Client: Which surface of the bacterial ribonuclease P protein component does this nanobody cover?

Target: MPLATLKTRAEFLRVRGGSRSSSAGFTLECKPRPVSASTSAGRDGDVESSTAGRSAGPPRFGFTVTKKLGGAVRRNRIRRRLKAVVLVLAETHARRGYDYVLIARPAAFDQPFAALKNDLADAFHRVHHPRRAKRPPP

Starting nanobody: EVQLVESGGGLVQAGGSLRLSCAASGSIFDIIDMRWYRQAPGKQRELVASISDLRNIYYVDSVKGRFTISRDNAENTLYLQMNSLKPEDTAVYYCWDLIEGDYDDDYWGQGTQVTVSS

The two are predicted to dock like this:
Amino acid sequence: MPLATLKTRAEFLRVRGGSRSSSAGFTLECKPRPVSASTSAGRDGDVESSTAGRSAGPPRFGFTVTKKLGGAVRRNRIRRRLKAVVLVLAETHARRGYDYVLIARPAAFDQPFAALKNDLADAFHRVHHPRRAKRPPP
Amino acid sequence: EVQLVESGGGLVQAGGSLRLSCAASGSIFDIIDMRWYRQAPGKQRELVASISDLRNIYYVDSVKGRFTISRDNAENTLYLQMNSLKPEDTAVYYCWDLIEGDYDDDYWGQGTQVTVSS
């Protein structure tokens, strides 16, 4: 199944202000999409107005793989590997109505796929169960 | 600044055991992910084992059943129990920590030599 993806720079930038969790091969960011009840006041083109807040839509994913990670072949391998691991985990770990961005890190290139998968599962958990209390000293 | 110091390496006969430790100092941040890598002469560094703060564990196939990774969150210390050592395990072993905080806050130790003689 193809992933629903973010399309524009504005969509990527909006997610930057959300929850974040770093891993060896990537940083995962996420943010819920705005409820569009107020924007559904337009004509009847989008019936989602009748389900305001209920129909969240599928999770959407953006992938940021910057040039500092290497040449085009290297970056394409990184992008493919990150997409592959998201495809494995999204149905069970990603939430409807959320936008996610994976910002690639160098380890994404050759980290074993099982390790990358474990890291992404943890990252999904962290961005949806944030820990804000400072830990007491041991 | 966080510093990572490995210890416990050395020379051991094949079939023997070693326990590596990696102590983090200078930080009170939560450590998200802790890993052991190794690099044999002329080879690329490879991931050996990892353990997350959510207790998710990975081992490379060549060490499964022989190596055990563990962490002590109160002491910010990472361990690698290496049993049934083989000459092919000879390498410099490095610890690596990912610390919650600013972007890309990962740290490497300086490495400890493990040599397994036949």
């Amino acid at each position: 199944m193809p992933l629903a993806t973010l399309k524009t720079r504005a969509e990527f930038l909006r997610v930057r202000g959300g929850s974040r969790s770093s891993s060896a091969g990537f940083t995962l960011e996420c943010k819920p999409r705005p409820v569009s009840a107020s924007t559904s006041a337009g004509r009847d083109g989008d019936v989602e107005s009748s389900t305001a807040g209920r129909s969240a839509g599928p999770p959407r994913f953006g992938f940021t793989v910057t040039k500092k990670l290497g040449g085009a072949v290297r970056r394409n391998r990184i992008r493919r590997r990150l997409k592959a691991v998201v495809l494995v985990l999204a149905e069970t770990h990603a939430r409807r109505g959320y936008d996610y961005v994976l910002i690639a890190r160098p380890a994404a290139f050759d980290q074993p796929f099982a390790a990358l998968k474990n890291d992404l599962a943890d990252a999904f958990h962290r961005v949806h169960h944030p820990r804000r209390a400072k830990r007491p000293p041991p | 600044e966080v510093q990572l110091v490995e210890s416990g390496g050395g020379l051991v006969q094949a079939g023997g055991s070693l326990r590596l430790s990696c102590a983090a100092s200078g930080s009170i941040f939560d450590i998200i992910d802790m890993r052991w890598y190794r690099q044999a002469p002329g080879k690329q560094r490879e991931l050996v084992a990892s353990i997350s703060d959510l207790r998710n564990i990975y081992y490379v196939d060549s060490v499964k059943g022989r190596f055990t990774i563990s962490r002590d969150n109160a002491e910010n210390t990472l361990y690698l129990q290496m049993n049934s050592l083989k000459p092919e395990d000879t390498a410099v072993y490095y610890c690596w920590d990912l610390i919650e905080g600013d972007y890309d806050d990962d740290y490497w130790g300086q490495g400890t030599q493990v040599t397994v003689s036949s």

Consultant: Mainly one helix face, with neighbouring strand and loop residues, several of them arginines. Structures and binding changes here are computed predictions, not measurements. Numbering is sequential along each chain, without an antibody scheme.

Client: Should the first step, binder arginine 35 to tryptophan, leucine 54 to isoleucine and tyrosine 103 to valine, count as a downgrade?

Consultant: Yes, a large predicted downgrade, with no reliable placement. Arg35 hydrogen-bonds to target Gln111 and salt-bridges to Asp119, Leu54 rests on target Asp122 and His125, and Tyr103 has no stable contact. Losing the charge pair could matter, but the three edits cannot be separated.

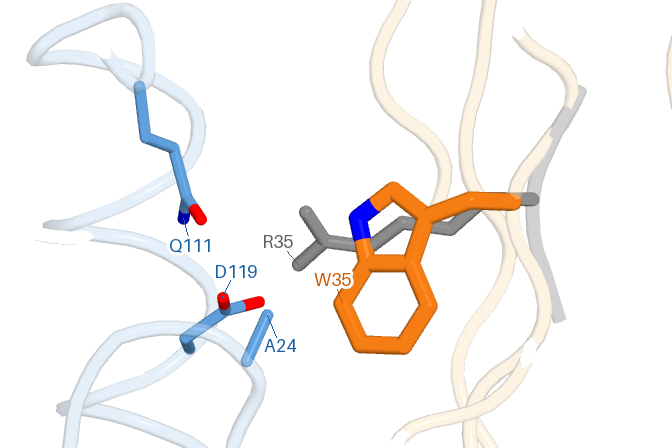
Arginine 35 to tryptophan, overlaid on the earlier pose near Ala24, Gln111 and Asp119, with old side chain gray, new orange and target residues blue. The close-ups each come from a single predicted structure, whose polar contacts are dashed; the text follows the consensus of the predictions, so the two can differ.

Client: After glycine 101 to glutamate, does the nanobody bind more or less avidly?

Consultant: Far less, the prediction says, and its position becomes uncertain. Gly101 only grazes target Arg20, so CDR3 may need glycine's flexibility here.

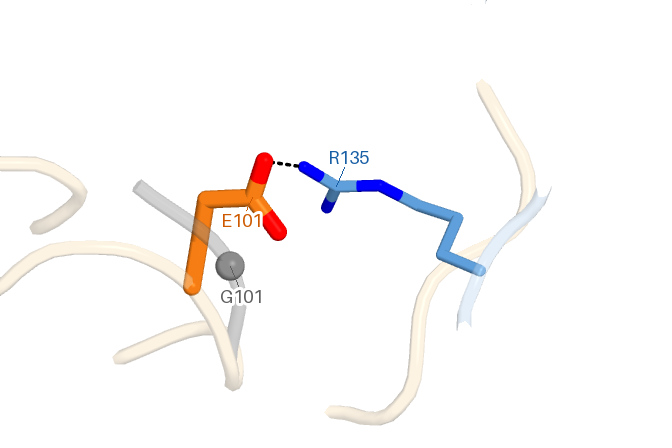
Glycine 101 to glutamate, with target Arg135.

Client: Is tyrosine 58 to glutamine an upgrade?

Consultant: No, a large predicted downgrade, without a dependable pose. Tyr58 in CDR2 lies against target Pro112, Ala114 and Ala115. That nonpolar patch probably suits a broad ring better than a flexible amide.

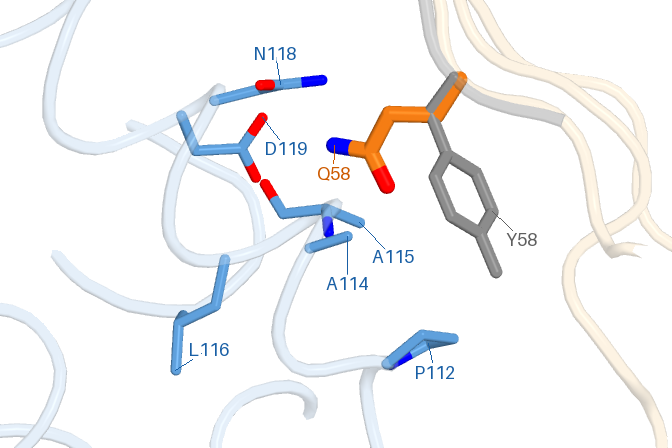
Glutamine replacing tyrosine 58, overlaid on the earlier pose near target Pro112, Ala114, Ala115 and Asn118.

Client: Are leucine 54 to isoleucine, leucine 98 to methionine and aspartate 106 to serine together a downgrade?

Consultant: No, essentially a lateral move in predicted binding. Ile54 still meets target Asp122 and His125, and Met98 still covers Ser22 and Ser23. Ser106 loses the salt bridge to target Arg105, perhaps offset by binder Tyr103 reaching Pro137 and Asp104 pairing with Lys134. The starting design stays.

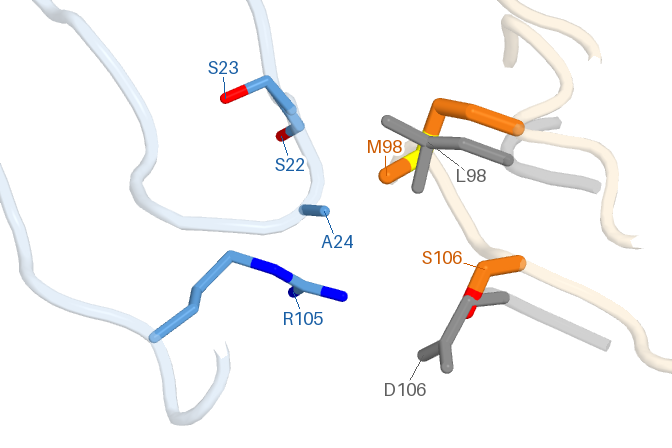
Leucine 98 to methionine and aspartate 106 to serine, with target Ser22, Ser23, Ala24 and Arg105.

Client: Does methionine 34 to arginine strengthen or weaken binding?

Consultant: It weakens predicted binding. Neither residue holds a target contact, but binder Ile32 leaves target Arg126. Position 34 usually faces the nanobody's core, where a charge could disturb CDR1.

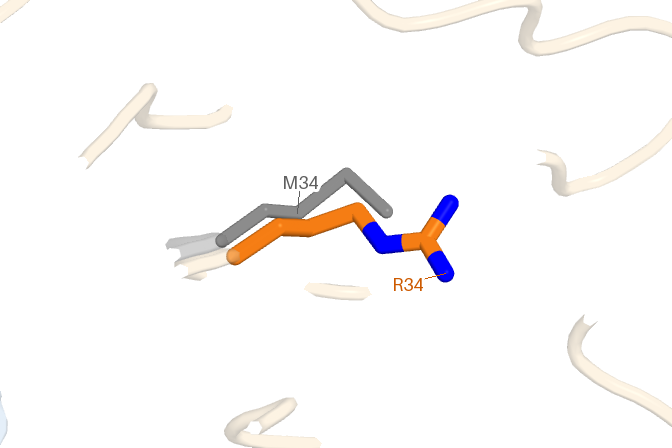
Methionine 34 to arginine, with no target residue close enough to draw.

Client: Does aspartate 102 to tyrosine improve on the start?

Consultant: Yes, it is a predicted upgrade and becomes the best design so far. Asp102 has no lasting contact, whereas Tyr102 lies on target Pro136 and Pro137, plausibly because aromatic rings pack well against proline. Binder Asp104 also pairs with target Lys134, while Ile32 loses its packing on Arg126.

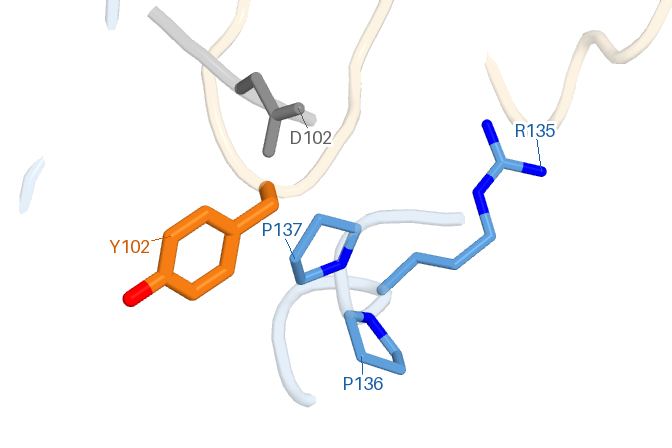
Aspartate 102 to tyrosine, with target Arg135, Pro136 and Pro137.

Client: Would serine 27 to phenylalanine be a step down from that?

Consultant: Yes, a steep one in the prediction, leaving no trustworthy pose. Ser27 in CDR1 makes no regular target contact, so the contacts do not explain it.

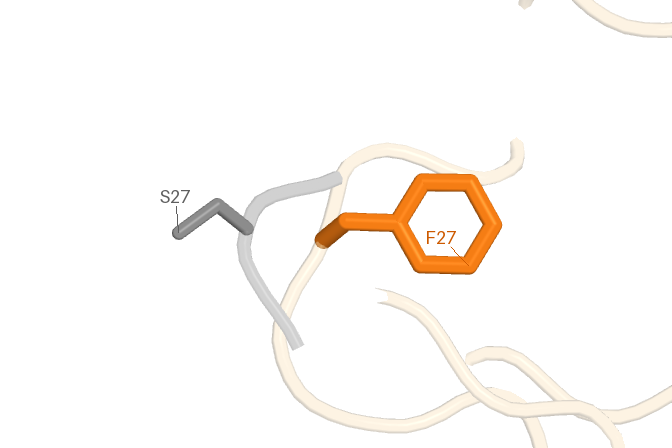
Serine 27 to phenylalanine, overlaid on the earlier pose, with no target residue near enough to draw.

Client: With asparagine 56 to threonine, is binding tighter or looser?

Consultant: Tighter, as modelled, so this edit carries forward. Both residues hydrogen-bond to target Asp122, but the packing shifts from Asp122 to Asn118, while binder Leu54 loses touch with target Arg126. Threonine's compact hydroxyl and methyl may fit this helix face better.

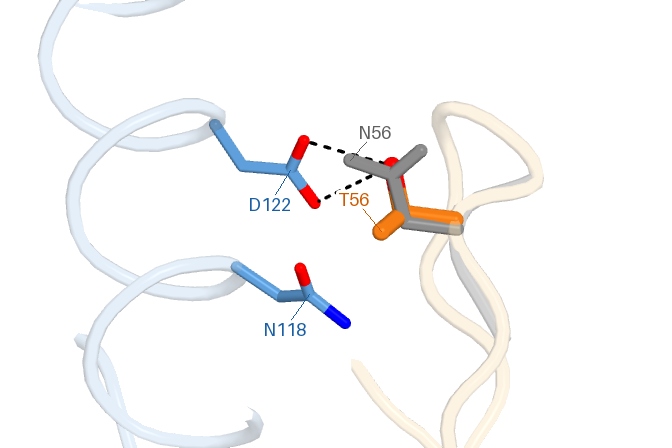
Asparagine 56 to threonine, with target Asn118 and Asp122.

Client: Is isoleucine 32 to leucine an upgrade on the best design so far?

Consultant: No, predicted binding falls sharply and the placement is unresolved. Ile32 only brushes target Ser22 and Arg126, which explains little. Its branching near the backbone might help shape CDR1.

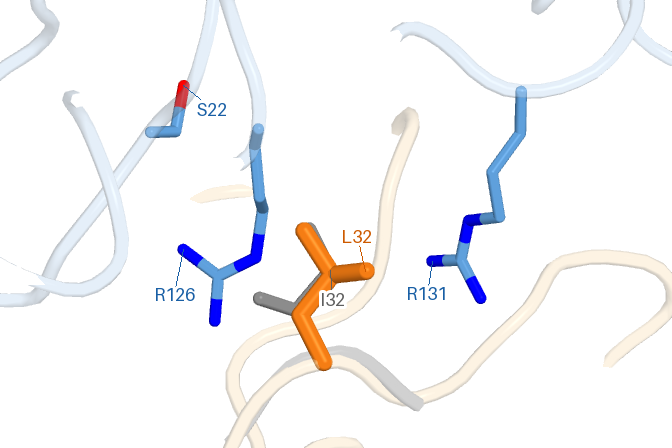
Isoleucine 32 to leucine, overlaid on the earlier pose near target Ser22, Arg126 and Arg131.

Client: Should aspartate 30 to isoleucine, aspartate 104 to glycine and aspartate 105 to alanine together count as a downgrade?

Consultant: No, a predicted upgrade, and all three are kept. Ile30 packs against target Arg131 in place of a salt bridge. Gly104 trades a salt bridge to target Arg20 and a hydrogen bond to Ser22 for a backbone hydrogen bond to Arg105. Binder position 105 stays out of steady contact, and Tyr102 settles against target Arg20. CDR3 may sit better, but no single edit can take the credit.

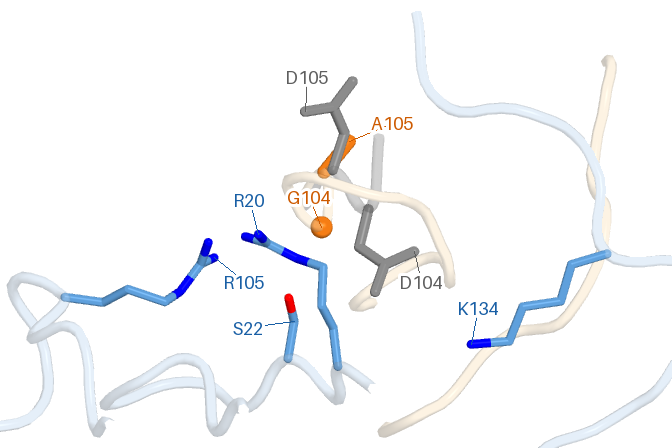
Aspartate 104 to glycine and aspartate 105 to alanine, with target Arg20, Ser22, Arg105 and Lys134.

Client: After threonine 56 to isoleucine, does it bind more or less avidly?

Consultant: Much less, by prediction, with no convincing pose. Isoleucine keeps the branching but cannot hydrogen-bond to target Asp122. Asparagine and threonine both do, suggesting that this position needs a donor.

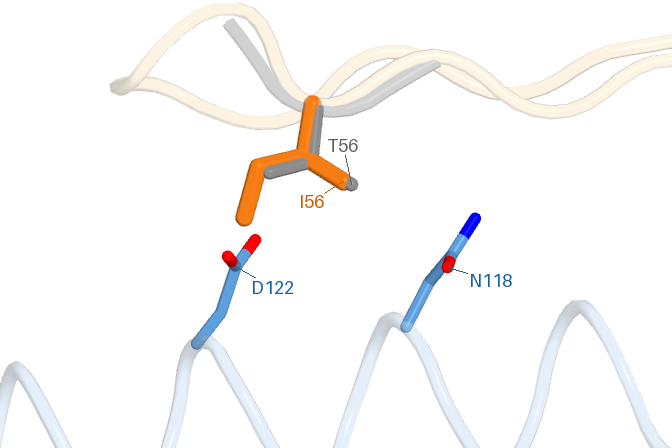
Threonine 56 to isoleucine, overlaid on the earlier pose near target Asn118 and Asp122.

Client: Is isoleucine 30 to tryptophan an upgrade?

Consultant: No, a sideways move in computed binding, so Ile30 stays. Tryptophan keeps the packing on target Arg131 and adds Lys134, but the extra surface apparently buys nothing.

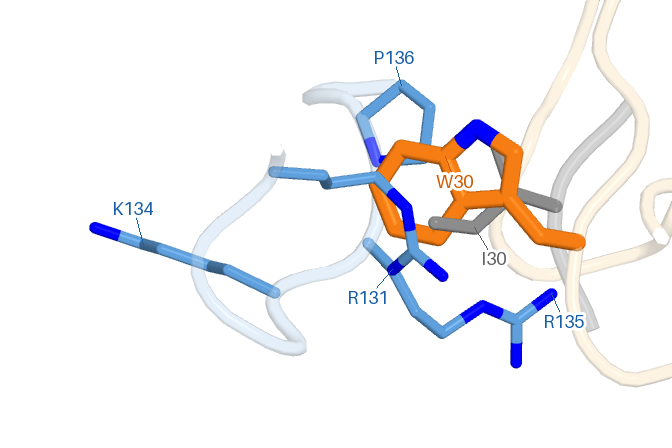
Isoleucine 30 to tryptophan, with target Arg131, Lys134, Arg135 and Pro136.

Client: Is arginine 35 to phenylalanine a downgrade from the best design so far?

Consultant: Yes, a large predicted one, with no settled pose. Phenylalanine can neither hydrogen-bond to target Gln111 nor pair with Asp119. Binder Asp33 also lies near that aspartate, so arginine may ease their repulsion. This fits the earlier result involving tryptophan at 35.

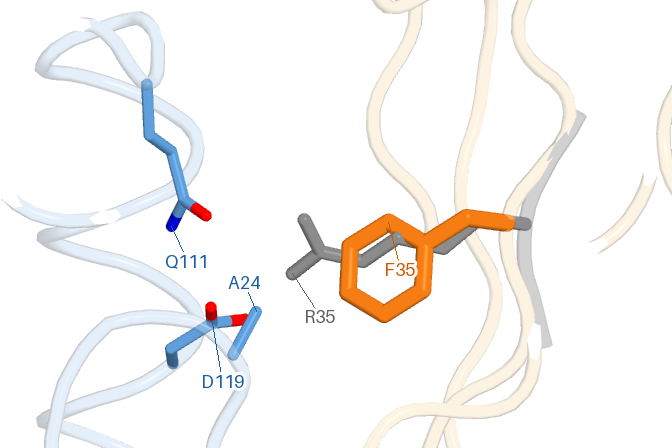
Arginine 35 to phenylalanine, overlaid on the earlier pose near target Ala24, Gln111 and Asp119.

Client: Does returning tyrosine 102 to aspartate make binding stronger or weaker?

Consultant: Apparently neither; predicted binding looks unchanged, and Tyr102 stays. Tyrosine packs and hydrogen-bonds against target Arg20, whereas aspartate only skims Arg20 and Ser22. Binder Ile57 also loses its backbone bond to target Asn118. Those losses would suggest a cost, so tyrosine's earlier benefit may depend on its surroundings.

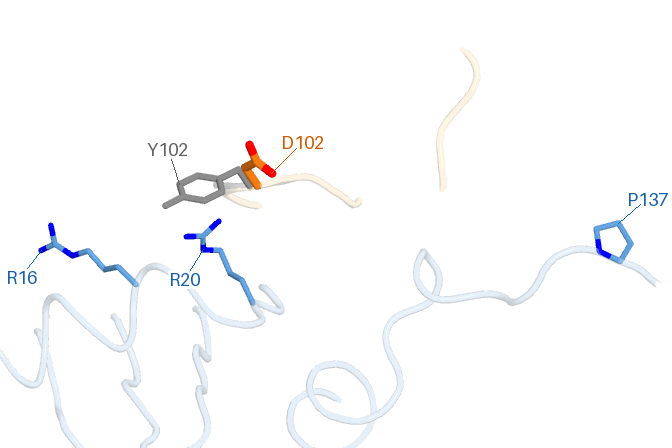
Tyrosine 102 to aspartate, with target Arg16, Arg20 and Pro137.

Client: Is tyrosine 103 to phenylalanine an upgrade?

Consultant: No, a large predicted downgrade, with the docking left in doubt. Tyr103 hydrogen-bonds to target Arg105 through its backbone, which phenylalanine shares, so that contact does not explain why removing the hydroxyl matters.

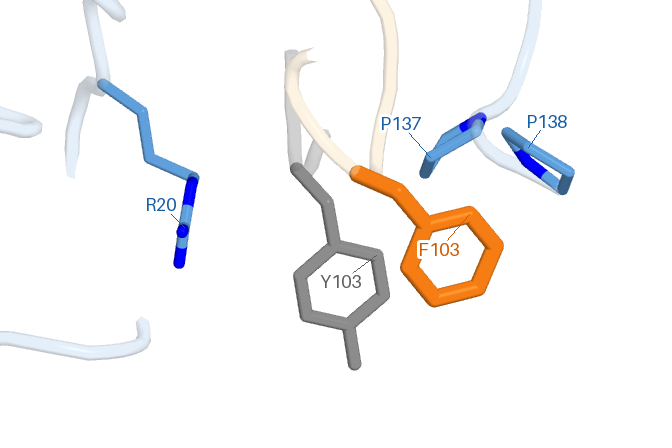
Tyrosine 103 to phenylalanine, overlaid on the earlier pose near target Arg20, Pro137 and Pro138.

Client: Which design is best overall?

Consultant: The one carrying Ile30, Thr56, Tyr102, Gly104 and Ala105. It is predicted to bind far better than the start, with a confidently modelled interface.

Final nanobody: EVQLVESGGGLVQAGGSLRLSCAASGSIFIIIDMRWYRQAPGKQRELVASISDLRTIYYVDSVKGRFTISRDNAENTLYLQMNSLKPEDTAVYYCWDLIEGYYGADYWGQGTQVTVSS

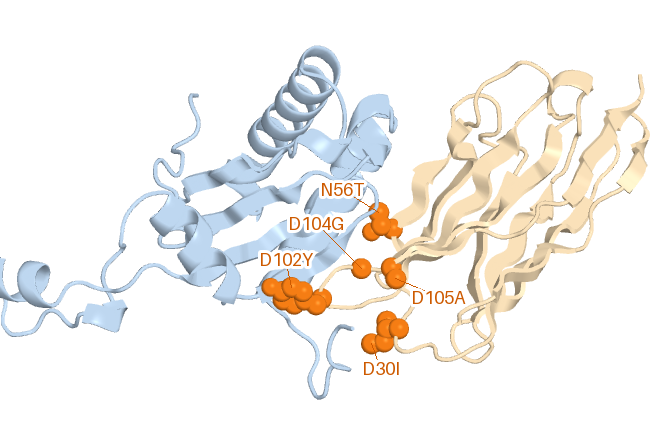
The whole final complex, with target pale blue, binder pale orange and side chains that differ from the start as orange spheres.

Client: What does this target want from a binder?

Consultant: Along the helix, the predictions favor binder Arg35 opposite target Gln111 and Asp119, a small hydrogen-bond donor at 56 opposite Asp122, and Tyr58 over the proline and alanine patch. Binder Asp53, Glu100 and Asp106 pair with target arginines, though none is tested alone, and CDR3 backbone bonds hold target Arg105. Binder positions 30 and 102 allow some variety, as apparently do 54 and 98.

The predictions argue against aromatics at 35, a nonpolar residue at 56 and charge at 34, and for keeping binder Ser27, Ile32, Gly101 and Tyr103 despite their sparse side-chain contacts. Nor do they favor adding acid simply because the target is basic: shedding three aspartates together improves modelled binding.